# Mutating a minibinder against a DUF3037 protein

We begin with a 72-residue minibinder, modelled with one of its strands paired along a strand of the target and a helix resting against a neighbouring target helix. The target was a DUF3037 domain-containing protein from Bacteroidota, possibly just one domain of it.

Target sequence: MQEKNLYEYAIIRLLPNVEREEFLNVGLILFCKHKKFIKVAFEVDENRLKAFATIDVDFIKRNLLAFQQIANADKDAGLVATFDLPSRFRWLTAMRSSMIQTSRPHPGMCADLEKTFDRIYAQLVSQMEE

Starting binder: MSSSSSSRRRKFKVLEFGGDVYVFPPDSDMVYIYQKDKGRLTFESKKRKDVKSLPDDTKEYTWDEIIELLAR

The predicted pose of the binder on its target:
Amino acid sequence: MQEKNLYEYAIIRLLPNVEREEFLNVGLILFCKHKKFIKVAFEVDENRLKAFATIDVDFIKRNLLAFQQIANADKDAGLVATFDLPSRFRWLTAMRSSMIQTSRPHPGMCADLEKTFDRIYAQLVSQMEE
Amino acid sequence: MSSSSSSRRRKFKVLEFGGDVYVFPPDSDMVYIYQKDKGRLTFESKKRKDVKSLPDDTKEYTWDEIIELLAR
């Protein structure tokens, strides 16, 4: 019998103009309460962003770094980074009017959280040219 | 602790190696891995035990100093 873990993932999105609801997938967050697992990865490609919209790339990088700080409970990121792990995930994936947002959380079951993270990231975030 | 108001808390050990930046959070078994390549910045984290042998030439940075390092 294969052990399964209930997880939730959300795609990290960049919305240069929130009112247009146009976005690029730039990263992934994945959370499993029972394993006390939370993981973030992202990729910021300046050329891709500039082709998509007029955008302050440094501002985007700073906001994505703040996002990962909160996920990883780095207290320098402010009050939310001090919340417990489920609360940090819920705060990070809550709907908001900002240039960095996420998709809604999507639940799933898996045996291996790290491999599942890598598979979802490759499918939904990575832009491999081949 | 009476010194908790100091602004210099949470120094991170940082290693620049192979064009990548490794950040070791002080209270974590994780390592942050940043790659910089021609206007591209990637971030991922791994458990420290899953990262290959690295040089031990770390320097201590505040998070603000790390942000500046990654912005360049």
């Amino acid at each position: 019998m294969q052990e399964k873990n209930l997880y939730e993932y959300a795609i990290i999105r960049l919305l240069p103009n929130v009112e247009r609801e146009e976005f690029l997938n730039v990263g992934l967050i994945l959370f499993c309460k029972h394993k006390k697992f939370i993981k973030v990865a992202f990729e910021v490609d300046e050329n891709r962003l500039k082709a998509f919209a007029t955008i302050d790339v440094d501002f985007i990088k700073r906001n994505l770094l703040a996002f990962q700080q909160i996920a990883n409970a780095d207290k320098d990121a402010g009050l939310v980074a001090t919340f417990d792990l489920p609360s940090r995930f819920r705060w990070l994936t809550a709907m908001r009017s900002s240039m960095i947002q996420t998709s809604r959380p999507h639940p799933g079951m898996c045996a291996d959280l790290e491999k599942t993270f890598d598979r979802i990231y490759a499918q939904l975030v990575s832009q491999m040219e081949e | 602790m009476s010194s908790s108001s100091s602004s210099r808390r949470r120094k991170f050990k940082v290693l620049e190696f192979g064009g990548d930046v490794y950040v070791f959070p002080p209270d974590s078994d994780m390592v942050y891995i940043y790659q910089k390549d021609k206007g591209r910045l990637t971030f991922e984290s791994k458990k420290r035990k899953d990262v290959k042998s690295l040089p031990d030439d770390t320097k201590e940075y505040t998070w603000d100093e790390i942000i500046e390092l990654l912005a360049r």

Every structure and binding effect here was computed, so each is a presumably sensible guess rather than a measurement.

Along the paired strands, binder Gly39, Leu41 and Phe43 made backbone hydrogen bonds with target Glu46, Val44 and Phe42, respectively. Binder Arg40 formed salt bridges with target Glu43 and Asp45. The binder's Tyr34, Trp63, Ile67 and Leu70 faced the target helix bearing Arg62, Leu65, Gln68 and Gln69. Farther along, binder Tyr32 and Arg10 reached target Asp74 and Asp76. Each trial mutated the running best, initially this design, and was compared with it.

1. Changing binder tyrosine 32 to asparagine was predicted to impair binding severely. The tyrosine had lain against target Asn72 and Asp74, hydrogen bonding to the latter, whereas the mutant could not be placed reliably. Asparagine can also donate a hydrogen bond, but it probably lacked the necessary reach and packing surface.

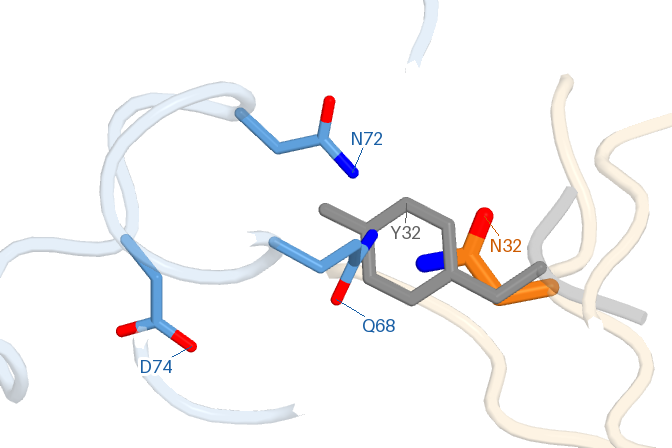
Binder tyrosine 32 to asparagine, with the old side chain in gray, the new one in orange, and target Gln68, Asn72 and Asp74 in blue. Throughout, dashed lines are the polar contacts of just the one model drawn; the text goes by what most predictions agree on, which may be fewer bonds.

2. With leucine 41 to phenylalanine and phenylalanine 43 to valine, the modelled interaction got weaker. Both binder positions kept their backbone hydrogen bonds. The new ring at 41 touched target Glu46 as well as Lys61, while the smaller valine gave up target Val40. Among other shifts, binder Lys36 came close to target Lys61, a potentially repulsive pairing. This trial alone could not divide the blame between the mutations.

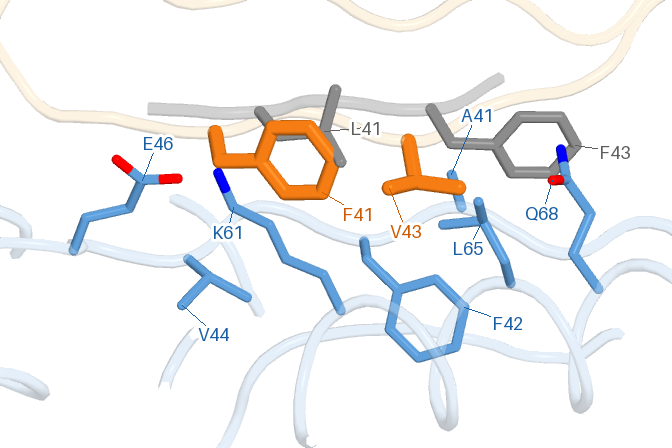
Binder leucine 41 to phenylalanine and phenylalanine 43 to valine, with target Phe42, Val44, Glu46, Lys61 and Gln68.

3. Leucine 41 to phenylalanine on its own was far inferior by the score. The leucine had rested against target Lys61 while its backbone paired with target Val44, and with phenylalanine no dependable pose emerged. The ring may have been too bulky there. Valine at binder position 43 had apparently softened the damage in the previous trial, perhaps by leaving more room.

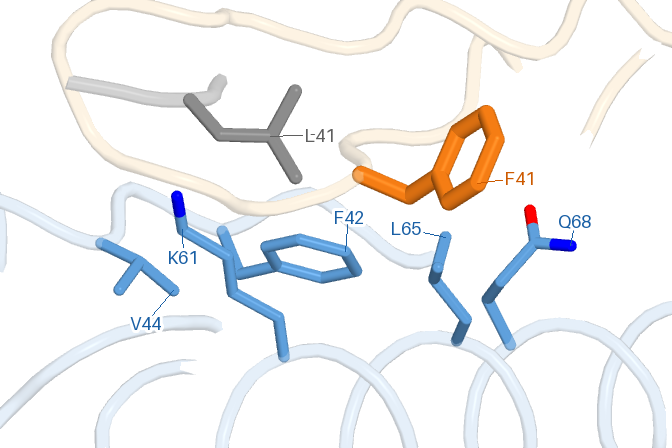
Binder leucine 41 to phenylalanine, laid onto the earlier design's pose, with target Phe42, Val44, Lys61 and Leu65.

4. Phenylalanine 43 to methionine, together with tryptophan 63 to arginine, made the modelled interaction much weaker. The phenylalanine had nestled against target Val40, Phe42 and Gln68, and the tryptophan had covered target Leu65 and hydrogen bonded to Gln69. The mutant's placement was uncertain. Trading two rigid rings for flexible chains plausibly loosened the fit, though neither mutation was tested alone.

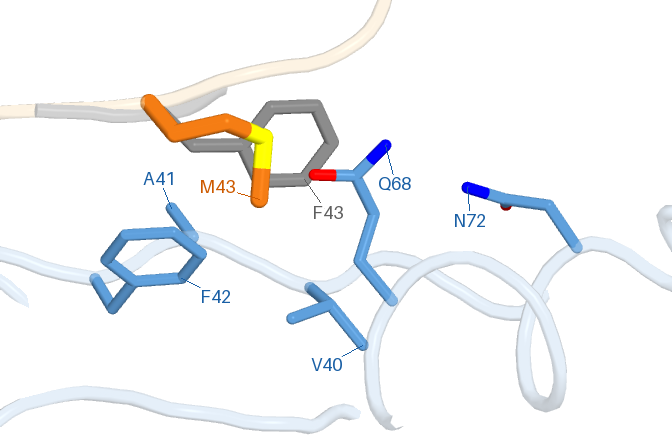
Binder phenylalanine 43 to methionine, with target Val40, Phe42 and Gln68.

5. The mutation of tyrosine 34 to phenylalanine was predicted to impair binding greatly. The tyrosine had set its ring against target Leu65 and hydrogen bonded to target Gln68. Without its hydroxyl, the binder found no convincing position. Since nothing else was removed, that polar link was probably important, and a hydrophobic ring alone seemed insufficient.

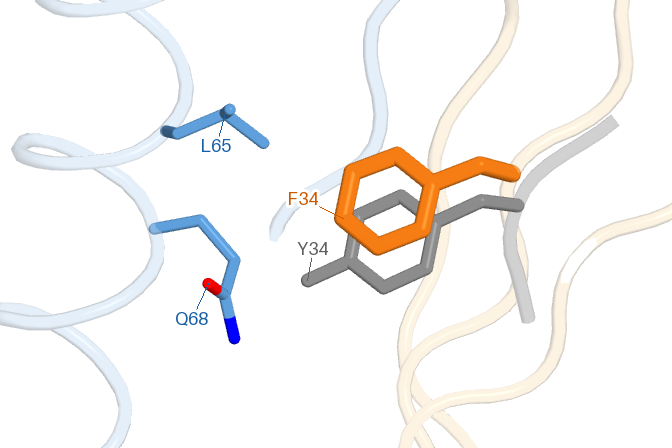
Binder tyrosine 34 to phenylalanine, beside target Leu65 and Gln68.

6. Tyrosine 32 to methionine gave a design far inferior by the score. Methionine only grazed target Gln68 and Asn72, and the hydrogen bond to target Asp74 disappeared. Binder Thr42 and Ile67 also lost their contacts with target Glu43 and Arg62. Neither a short polar side chain nor a flexible hydrophobic one had replaced tyrosine, suggesting that the site favored a ring and a donor together.

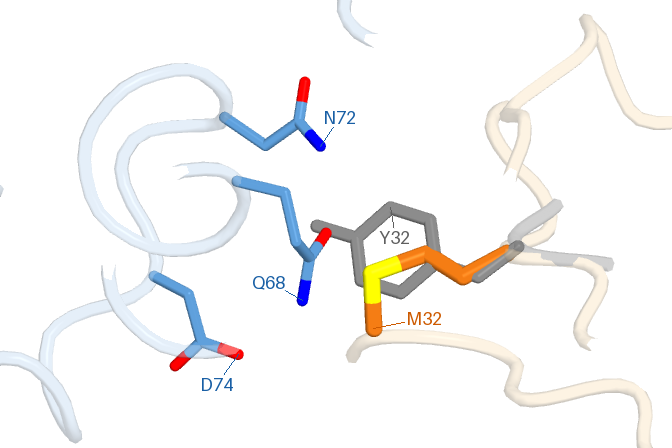
Binder tyrosine 32 to methionine, with target Gln68, Asn72 and Asp74.

7. Changing alanine 71 to leucine was predicted to improve binding. The alanine, near the end of the binder's helix, had made no lasting contact, but leucine reached target Asp58, Lys61 and Arg62. Although these residues have charged tips, their carbon stems, especially those of lysine and arginine, offer surface for hydrophobic packing. That gain presumably outweighed the lost contact between binder Trp63 and target Leu65. This design became the running best.

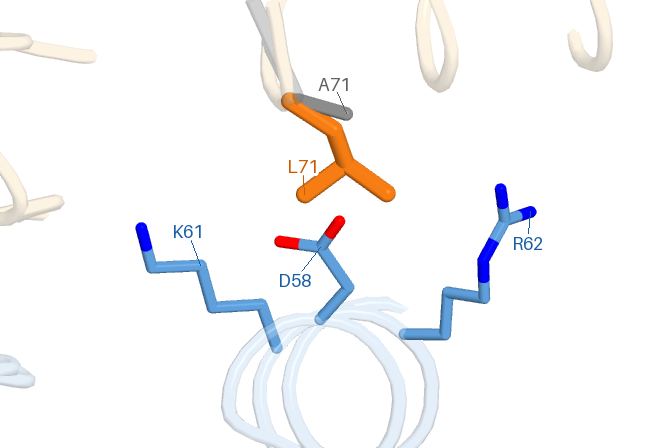
Binder alanine 71 to leucine, with target Asp58, Lys61 and Arg62.

8. Arginine 8 to alanine with glycine 39 to glutamate left the modelled interaction essentially unchanged. Both lay in binder loops. The arginine had only brushed target Asp76, so alanine had little contact to lose. The glutamate kept the backbone bond to target Glu46 and added a hydrogen bond to target Asn47. Such bonds often earn little where water competes for them, although the two mutations might also have offset each other. Neither was kept.

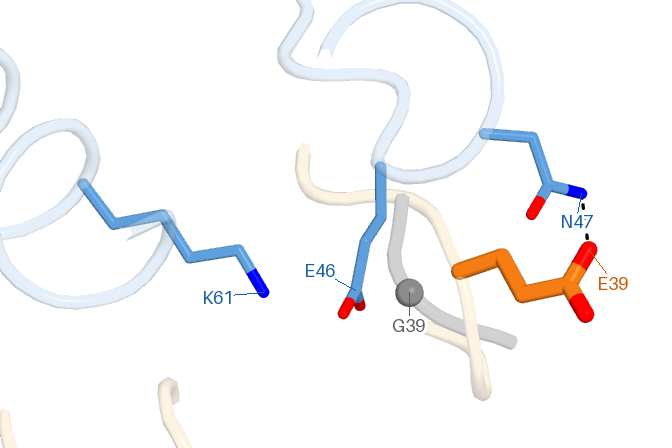
Binder glycine 39 to glutamate, near target Glu46, Asn47 and Lys61.

9. Phenylalanine 12 to tyrosine plus glutamate 44 to threonine proved superior by the score. On the binder's first strand, the ring at 12 still lay against target Asp74 and Asp76, but now hydrogen bonded to both. Binder Tyr32 also recovered the packing and hydrogen bond with target Asp74 seen at the start. Position 44, on the pairing strand, only skimmed the target before and after. A hydroxyl offered to carboxylates was the more obvious explanation, but no variant isolated it. Both mutations joined Leu71 in the running best.

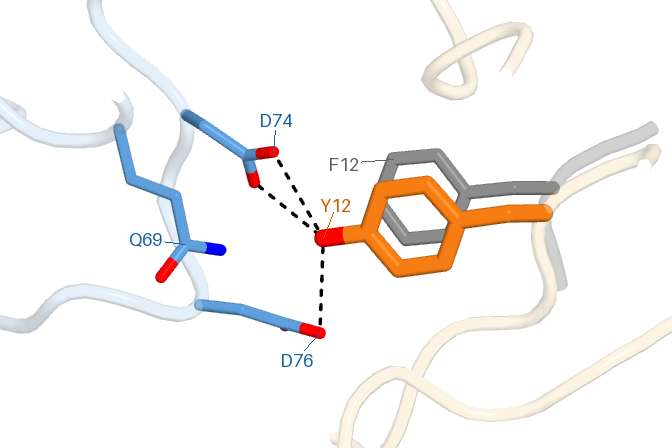
Binder phenylalanine 12 to tyrosine, with target Gln69, Asp74 and Asp76.

10. On mutating tryptophan 63 to tyrosine, the modelled interaction got much weaker. From the binder's helix, tyrosine still touched target Gln69 but did not reproduce the hydrogen bond. The binder shifted, and its Leu71 lost contact with target Arg62. The size of the indole and the placement of its donor probably mattered more than aromatic character alone.

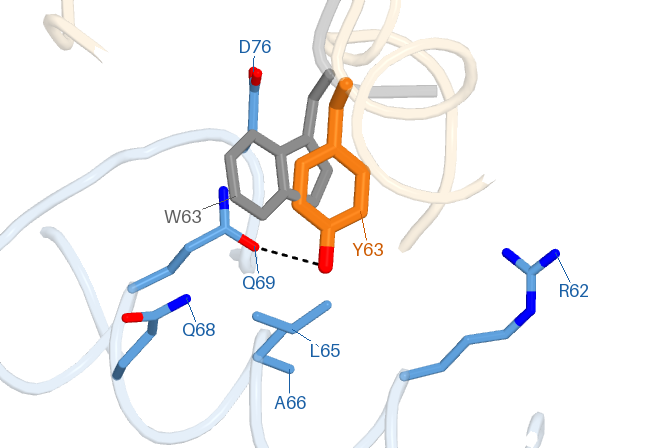
Binder tryptophan 63 to tyrosine, with target Arg62, Leu65 and Gln69.

11. Phenylalanine 43 to serine was predicted to impair binding sharply. Serine still met target Gln68 but no longer packed against target Val40 and Phe42, and its backbone bond moved from that Phe42 to Val40. Binder Tyr32 also lost its hydrogen bond to target Asp74. The large side chain had apparently helped hold the strands in register.

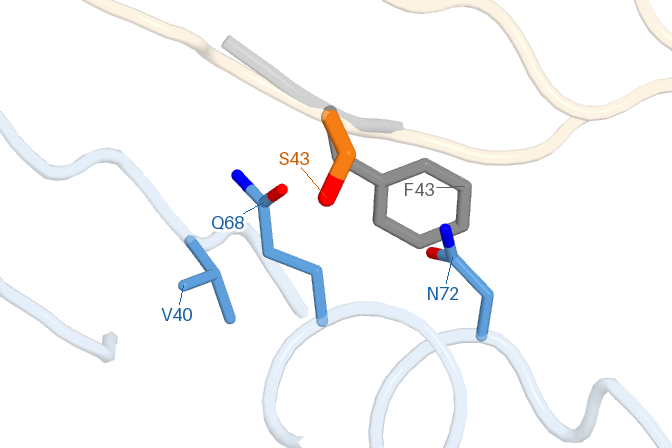
Binder phenylalanine 43 to serine, with the old binder laid onto the new pose, beside target Val40, Gln68 and Asn72.

12. Leucine 41 to valine was inferior by the score. The backbone bond to target Val44 survived, but the shorter side chain no longer reached target Phe42 and Lys61, both of which leucine touched in the running best. Taken with the phenylalanine trials, this suggested a site sensitive to size and shape, with leucine fitting better than either the larger or the smaller replacement.

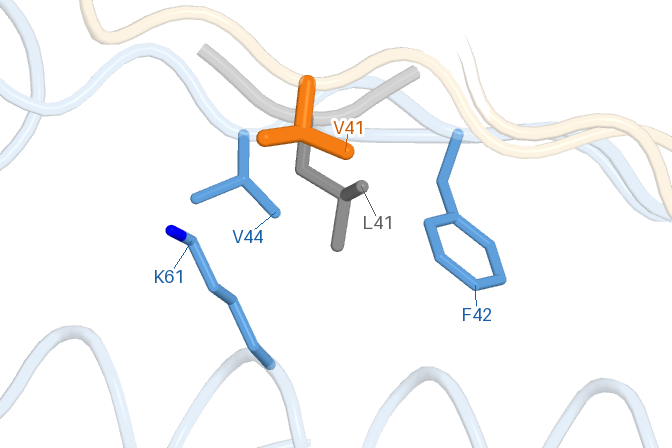
Binder leucine 41 to valine, with target Phe42, Val44 and Lys61.

13. Combining methionine 30 to glutamate with tryptophan 63 to tyrosine weakened the modelled interaction. Tyrosine again touched target Gln69 without a hydrogen bond. Binder Ile67 gained contact with target Leu65, but binder Arg10 and Tyr12 stopped packing against target Asp76, and binder Tyr32 lost its bond to target Asp74. The setback was smaller than with the tyrosine mutation alone. The contacts did not explain why, since binder position 30 made no lasting contact in either form.

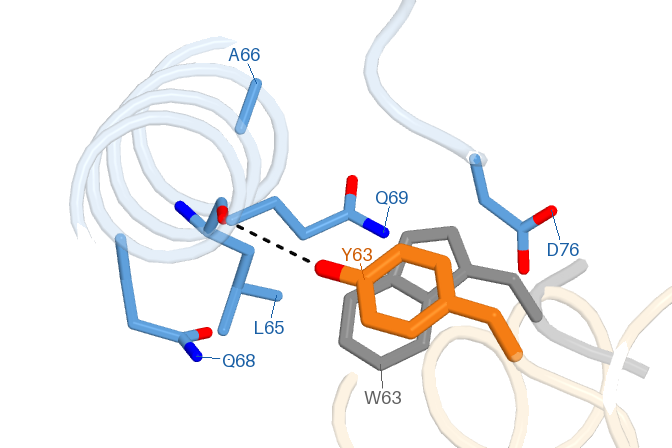
Binder tryptophan 63 to tyrosine, with target Leu65, Gln69 and Asp76.

14. Glycine 39 to tyrosine and phenylalanine 43 to threonine were together predicted to impair binding heavily. The binder slid, so that its residue 39 made a backbone bond with target Val44 instead of Glu46, taking the former partner of binder Leu41. Threonine retained only the contact with target Gln68, and binder Leu71 came away from target Arg62. The slippage resembled that seen with serine, although the loss of a flexible loop glycine could also have contributed.

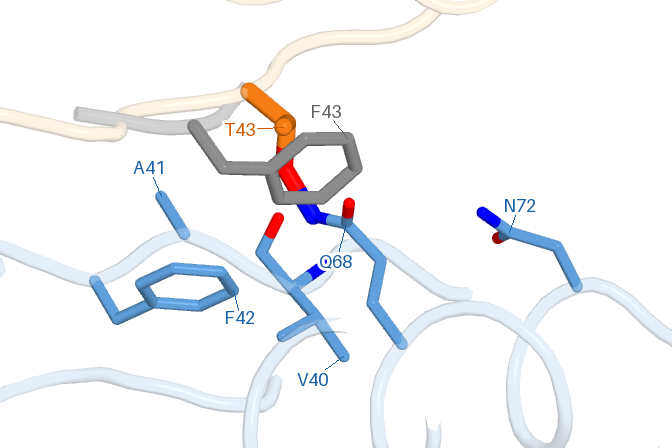
Binder phenylalanine 43 to threonine, near target Val40, Phe42 and Gln68.

15. With tryptophan 63 to glutamine, the design was far inferior by the score. The packing and hydrogen bond with target Gln69 vanished, and the binder adopted a different pose, with the glutamine against target Phe83. The ability to donate a hydrogen bond was seemingly not enough without the broad indole to position it.

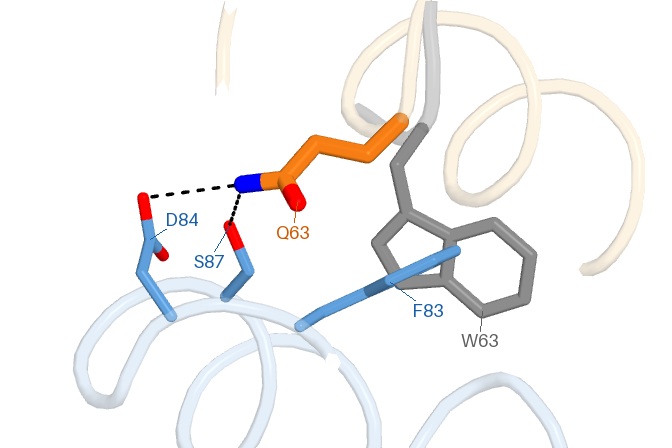
Binder tryptophan 63 to glutamine, with the old binder laid onto the new pose, beside target Phe83, Asp84 and Ser87.

16. After phenylalanine 43 to tryptophan and isoleucine 67 to arginine, the modelled interaction got far weaker. The phenylalanine had fitted against target Val40, Phe42 and Gln68, and the isoleucine against target Arg62, but the mutant yielded no trustworthy arrangement. Tryptophan may have crowded its site, or the new arginine may have been repelled by the target's own. The trial could not separate these possibilities.

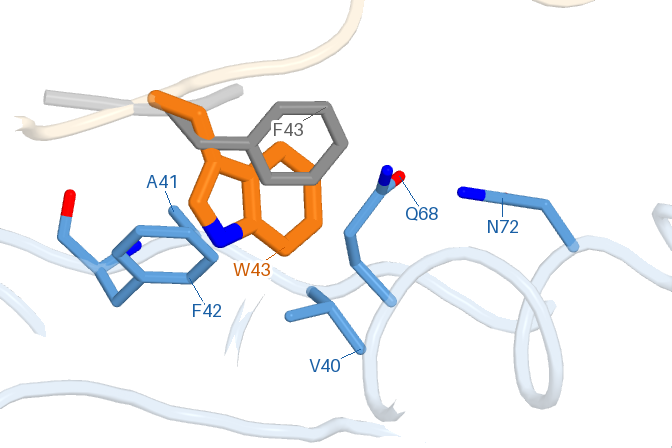
Binder phenylalanine 43 to tryptophan, laid onto the earlier design's pose, with target Val40, Phe42 and Gln68.

The best design overall came from trial 9 and carried alanine 71 to leucine, phenylalanine 12 to tyrosine and glutamate 44 to threonine. It was far superior to the start by the score, and its interface was predicted with confidence.

Final binder: MSSSSSSRRRKYKVLEFGGDVYVFPPDSDMVYIYQKDKGRLTFTSKKRKDVKSLPDDTKEYTWDEIIELLLR

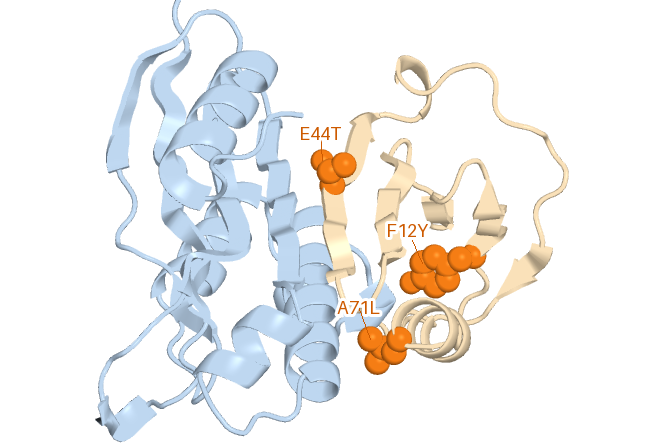
The whole final complex, with the target in pale blue, the binder in pale orange, and the side chains that differ from the start as orange spheres.

So what did this target want from a binder? The predictions favored backbone pairing with target Phe42, Val44 and Glu46, supported by a medium-sized leucine at binder position 41 and a phenylalanine at 43. Beside that strand, they favored rings that both pack and hydrogen bond: binder Tyr34 for target Gln68, binder Trp63 for target Gln69, and binder Tyr32, probably helped by Tyr12, for the acidic patch around target Asp74. Hydrophobic side chains at binder positions 67, 70 and 71 completed the interface along the target helix, with the clearest evidence for Leu71.

The predictions argued against resizing binder residue 41, removing the hydroxyl at 34, or replacing the rings at 32, 43 and 63, although most changes at 43 came with a second mutation. They favored keeping those anchors and adding contacts around the edges of the interface.